The starting design was a 68-residue minibinder that laid two helices against its target, the endoribonuclease YbeY from Chloroflexota. Every structure and change in binding described here was computed, not measured.

Target sequence: MSAYSIHLNVRRAYRPLVPSKRLKRAISQTLAAHQVRHGAALTLIVTDDQTVQQLNRAHRGVDAPTDILSFPSEPFSEELAQEMLAVAEQAGALSPEIGAELQPYLGDLIIALPYTQRHAAELGHSLEDELVLLVIHGTLHLLGYDHDNAENQARMWQKQTELLTALGITKLKIPHFPLGESHEGTAD

Starting binder: SVEERKERARKALRQTLTLLGKLRALLTRAVPPGSEAARRIDETLSEARNEAIQVYAAVIPEIERAAQ

Predicted starting complex, target first:
Amino acid sequence: MSAYSIHLNVRRAYRPLVPSKRLKRAISQTLAAHQVRHGAALTLIVTDDQTVQQLNRAHRGVDAPTDILSFPSEPFSEELAQEMLAVAEQAGALSPEIGAELQPYLGDLIIALPYTQRHAAELGHSLEDELVLLVIHGTLHLLGYDHDNAENQARMWQKQTELLTALGITKLKIPHFPLGESHEGTAD
Amino acid sequence: SVEERKERARKALRQTLTLLGKLRALLTRAVPPGSEAARRIDETLSEARNEAIQVYAAVIPEIERAAQ
Repeated sequence: MSAYSIHLNVRRAYRPLVPSKRLKRAISQTLAAHQVRHGAALTLIVTDDQTVQQLNRAHRGVDAPTDILSFPSEPFSEELAQEMLAVAEQAGALSPEIGAELQPYLGDLIIALPYTQRHAAELGHSLEDELVLLVIHGTLHLLGYDHDNAENQARMWQKQTELLTALGITKLKIPHFPLGESHEGTAD
Repeated sequence: SVEERKERARKALRQTLTLLGKLRALLTRAVPPGSEAARRIDETLSEARNEAIQVYAAVIPEIERAAQ
């Protein structure tokens, strides 16, 4: 049982291609390596190229396919957050146990499956190993890692390699990620 | 400005995705795992997330066009 709440939203046609347990394990190990509070949650969306390309254009101004985008959580104002909790409590949607243990939400990861499959084939990678790299990379972005300069990139790459090695994956070419895409999500 | 409106839209998307994620986590803890209620919560919130993404993807070009 994972200490973290990792929700996979995979389009029906792609479900046979997605190693859900393996991806949840990779994400969980990434979170645990950073001592993330148990109960923390994120969502992984696995969808088509068109959706991801439209988001890439809208969010980053790049009308091109890409394999993964990351959308870190955006906090509400303290005032609004307290109002929302109070309303939920009065409606009976919260118990003292749930309120005291309300888990932090980290954000959303969105993968273009067909693009990832083609890109993995071009690099000589298995689709499963490529997906593991992408969820580690995306999860590190949700944790505040970045490759917006050489120092940050080196730190992020080192952590990616450590996590991949711990999972027995040692022969992937690390994708070249453009500098300057730290907070809005990232493209490969 | 155009860039200010686009940035507000980006922030709104991230806040919406965050809200939907928190709501799913809260509601699924209130029902038995694997129950029909849990499945309906997941389906409904997944559909809402997809719709929010589509609305956002459509709004940015509209902001850009309005500036021309």

On the binder's first helix, R10 reached the target's H59, while L13 and L17 rested on its F71. The binder's K11, R14, Q15 and T18 gathered around a target loop at E74. On the second helix, D42, S46 and R49 faced the target's strands, and I53, Y56 and I60 met the target helix carrying L55, A58 and H59. Each round mutated the incumbent, the best design so far.

Round 1 paired Y56→F with I60→L and was predicted to leave a poorer binder than the start. Y56 had hydrogen-bonded to the target's H59 and A58 backbone, and I60 had leaned on that same alanine. Phenylalanine lacks tyrosine's hydroxyl, which may have mattered, but the variant could not be placed reliably on the target and neither mutation could be singled out.

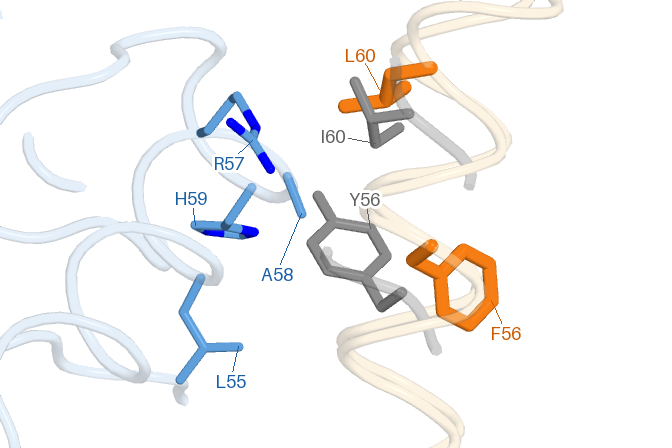
Y56→F and I60→L, with old side chains in gray, new ones in orange, and target L55, R57, A58 and H59 in blue. The close-ups each come from a single predicted structure, whose polar contacts are dashed; only those that persist from model to model count as bonds in the text.

After K22→S in round 2, predicted affinity stood above that of the start. This first-helix position traded the target's Y105 for F76, while binder L26 and A30 gained contacts with target A88 and A91. The shorter side chain may have let this stretch of helix settle closer. S22 was carried forward.

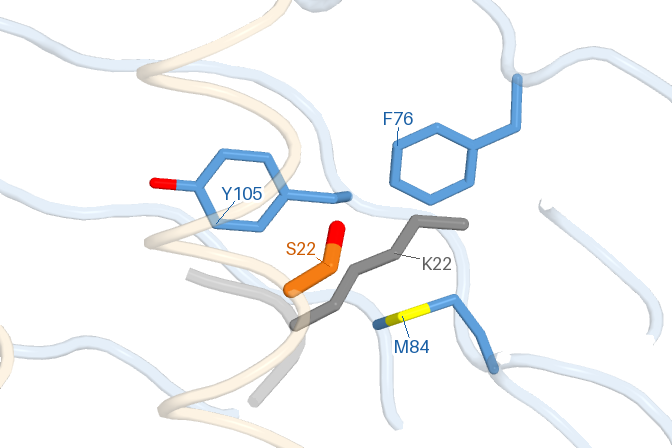
K22→S with target F76, M84 and Y105.

Round 3 tried R29→L, which was expected to come out behind the incumbent. The first-helix arginine had lain against the target's Q103, whereas leucine found no lasting partner. Binder contacts with target F76, M84 and A91 also disappeared, suggesting that the long polar side chain helped seat this region.

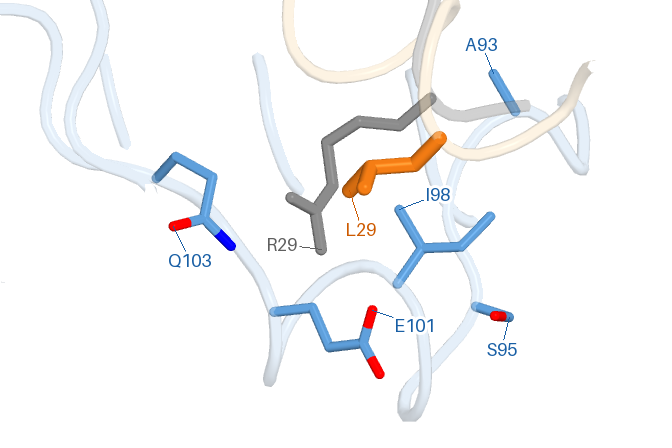
R29→L with target A93, I98, E101 and Q103.

In round 4, A30→Y yielded a binder modelled to grip less firmly than the incumbent. Alanine had sat against the target's A91, but tyrosine only grazed its E101, and the first helix lost contacts with target F76 and M84. The ring was probably too bulky for the spot.

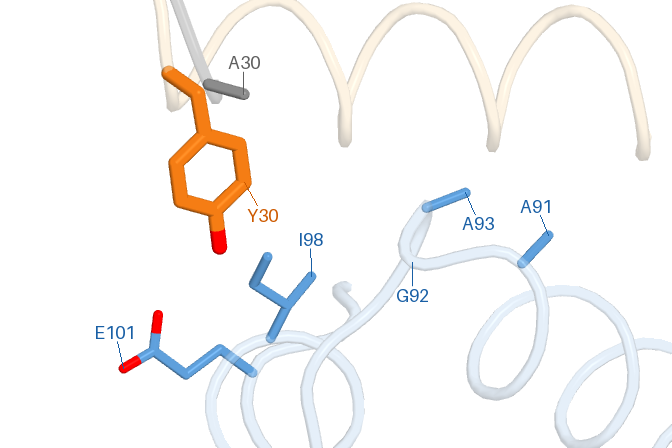
A30→Y with target A91, G92, A93 and E101.

Adding R10→M in round 5 made about no difference to predicted binding. Methionine gave up the hydrogen bond to the target's H59 backbone but lay against both H59 and F71, while binder Y56 lost hold of that histidine. New nonpolar contact may have offset the lost bonds. The incumbent kept R10.

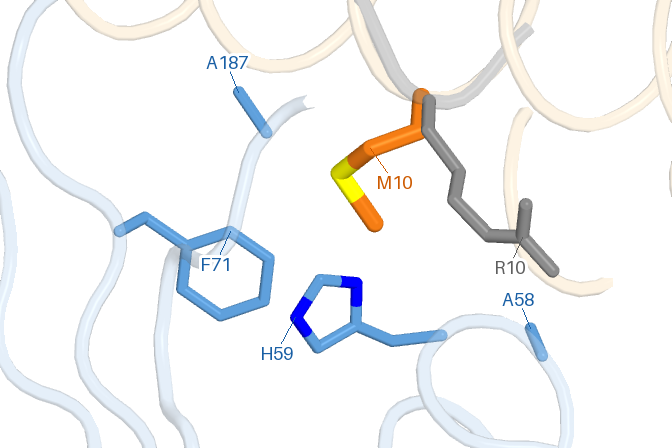
R10→M with target A58, H59 and F71.

Round 6 brought L13→F, predicted to make a far better binder than the incumbent. Leucine had touched the target's F71, and phenylalanine reached its L55 as well. The larger, flat side chain plausibly filled a hydrophobic space between target strand and helix. Elsewhere, binder R10 gained a hydrogen bond to the target's A58 backbone, and binder R49 let go of target T43. F13 joined S22 in the incumbent.

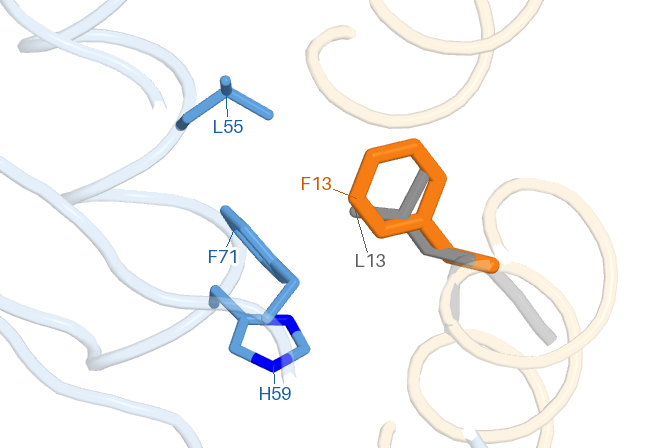
L13→F with target L55, H59 and F71.

With K11→R and R29→L in round 7, computed affinity fell below the incumbent's. R11 added a salt bridge to the target's E74, but L29 lost arginine's light contacts with target A93, I98 and Q103, and binder L26 left target A88. Since R29→L had already fared worse alone, it may have masked any benefit from the salt bridge.

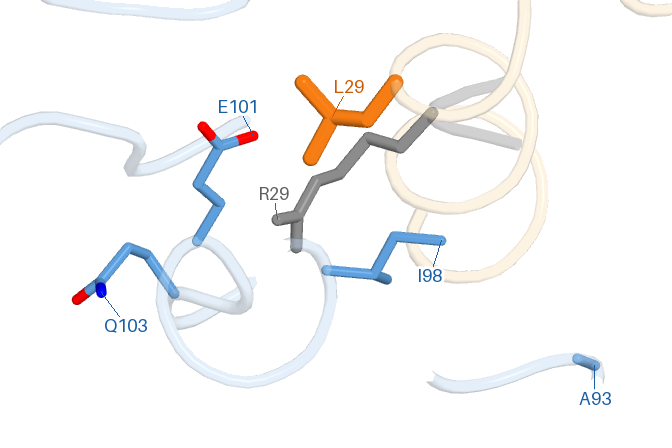
R29→L with target A93, I98, E101 and Q103.

Round 8 combined R29→E and Y56→A, a pair expected to finish far behind the incumbent. E29 held on to nothing, and A56 merely brushed the target's A58 and H59, losing tyrosine's contact with target L55 and its hydrogen bond to H59. Binder R10 and R14 also lost interactions with that histidine. Removing the ring seemed the likelier cause, though the two mutations were not separated.

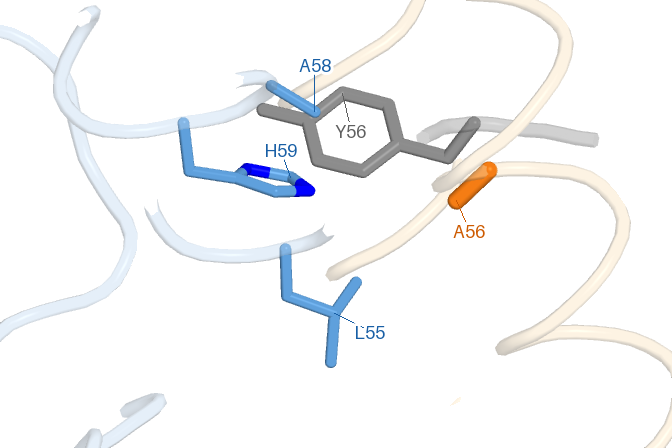
Y56→A with target L55, A58 and H59.

I60→L, on its own in round 9, gave a much looser predicted grip than the incumbent's. Both side chains rested on the target's A58, so the contacts did not explain the drop. These two residues differ only in where they branch, a reminder that conservative mutations can have large modelled effects.

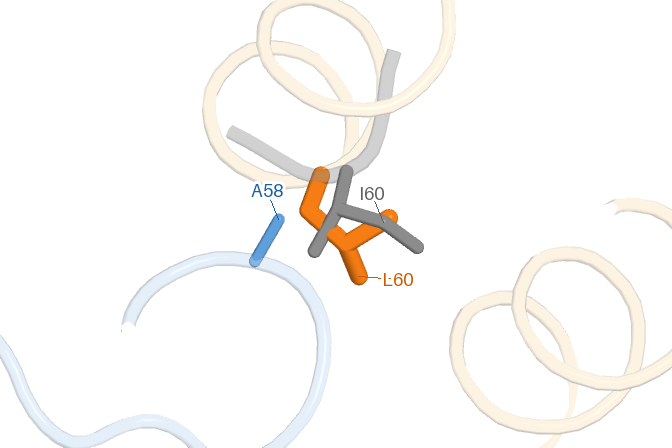
I60→L with target A58.

Introducing K11→N in round 10 was expected to weaken binding. Lysine had lain along the target's E74, while asparagine made no persistent contact. Being shorter and neutral, it presumably lacked both the reach and the positive charge that suit a glutamate.

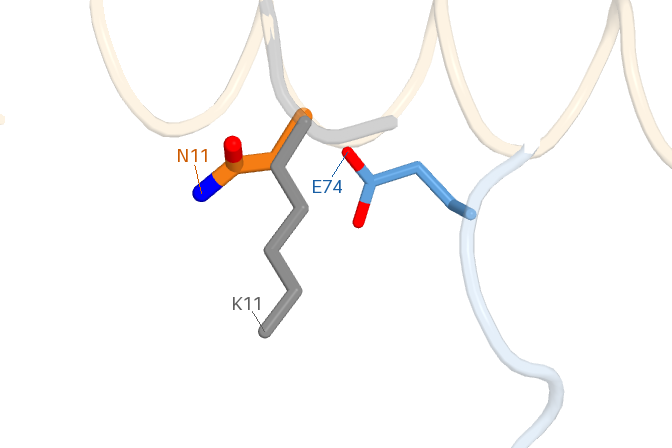
K11→N with target E74.

In round 11, R14→Y was predicted to leave a far poorer binder than the incumbent. Tyrosine hydrogen-bonded to the target's H59 and touched its F71, P72 and E74, but could not reproduce arginine's salt bridge to E74. The second helix also lost contacts with target H7 and N9. The ring's new interactions apparently did not repay the lost charge and altered seating.

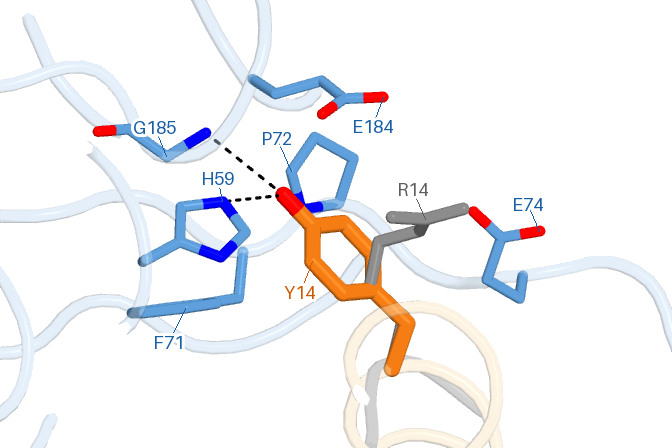
R14→Y with target H59, F71, P72 and E74.

Modelled affinity after Y56→W in round 12 stood below the incumbent's. Tyrosine had fitted against the target's L55, A58 and H59 and hydrogen-bonded to the histidine, whereas tryptophan only skimmed A58. The site seemed to suit tyrosine's particular shape and hydroxyl more than aromatic bulk in general.

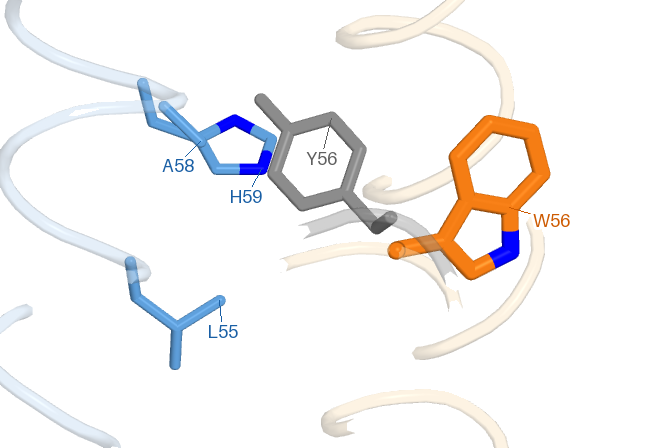
Y56→W with target L55, A58 and H59.

Round 13 tried L17→D, which was predicted to trail the incumbent by a wide margin. Leucine had covered the target's F71 and D108. Aspartate removed that cover and put a negative charge close to D108, so repulsion and lost packing probably both contributed. New hydrogen bonds from the second helix to the target's strands did not rescue it.

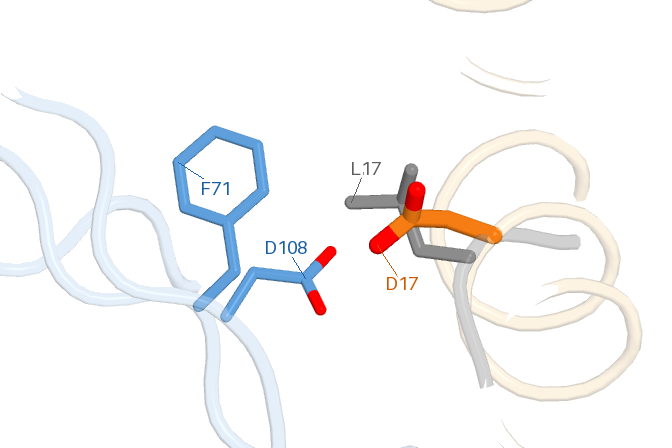
L17→D with target F71 and D108.

R49→Q in round 14 produced a binder computed to hold the target more firmly than the incumbent. Glutamine kept the hydrogen bond to the target's N9 while shedding arginine's packing against N9 and I45. Binder Q15 gained a hydrogen bond to the target's P75 backbone, and binder T28 met target H7, though a few other contacts went. A smaller, neutral side chain may have let the helices sit more comfortably. Q49 was kept.

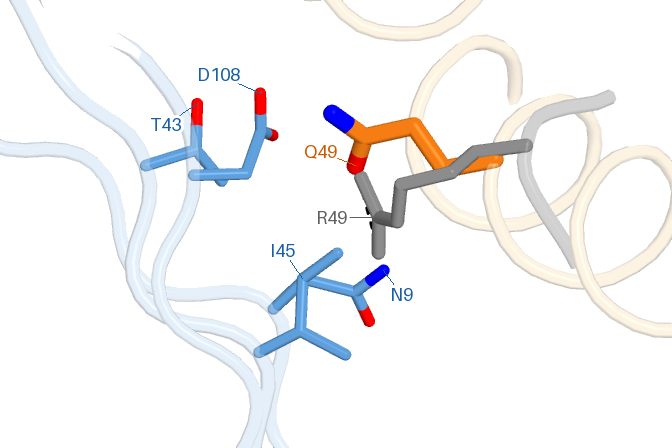
R49→Q with target N9, T43, I45 and D108.

Adding F13→W in round 15 left predicted binding about the same. Tryptophan retained the target's L55 and F71 and added its H59. Binder R14 exchanged its salt bridge for hydrogen bonds to the target backbone at F71 and P72, and binder L17 slipped off F71. Gains and losses appeared to cancel, and F13 stayed.

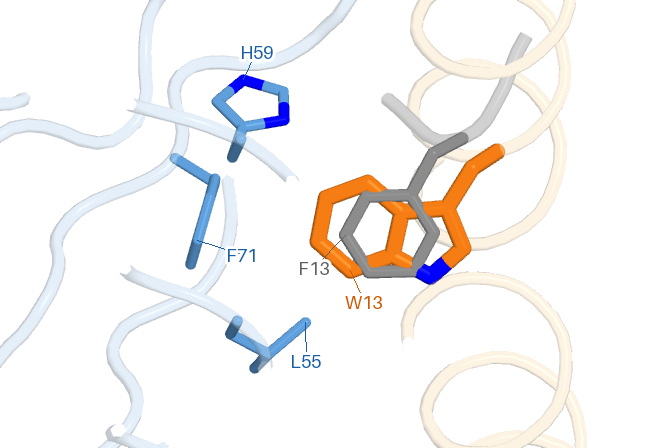
F13→W with target L55, H59 and F71.

Round 16 paired A25→T with A57→I and was predicted to make a better binder than the incumbent. On the first helix, threonine turned glancing contacts into a hydrogen bond with the target's H7 and packing against its A41. On the second, isoleucine spread across target T51, Q54 and L55, where alanine had reached only Q54. Either mutation or both could have supplied the gain, and both were kept.

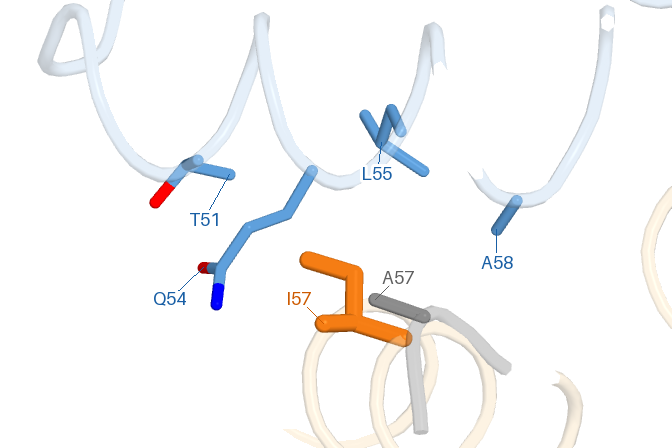
A57→I with target T51, Q54, L55 and A58.

The best design overall carried L13→F, K22→S, A25→T, R49→Q and A57→I. Its interface was modelled with confidence, and it was predicted to bind far better than the start.

Final binder: SVEERKERARKAFRQTLTLLGSLRTLLTRAVPPGSEAARRIDETLSEAQNEAIQVYIAVIPEIERAAQ

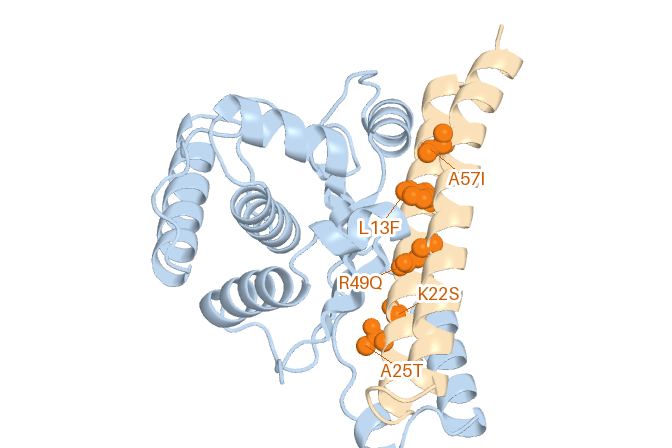
The whole final complex, with the target in pale blue, the binder in pale orange, and side chains that differ from the start as orange spheres.

For this target, the predictions favored a hydrophobic center over its L55 and F71, with an aromatic ring at binder position 13 and leucine at 17. Along the target helix bearing A58 and H59, they favored tyrosine at binder position 56 and isoleucine at 60. Near the target's E74 they preferred long, positive side chains, the binder's K11 and especially R14, while position 10 accepted either arginine or methionine.

Around that center, the preferred binder had small residues at 22 and 30, arginine at 29, glutamine at 49, and T25 together with I57. The mutations to avoid, by these predictions, were an acid facing the target's D108, tyrosine at binder position 14 or 30, asparagine at 11, leucine at 29, and even look-alike replacements for Y56 and I60.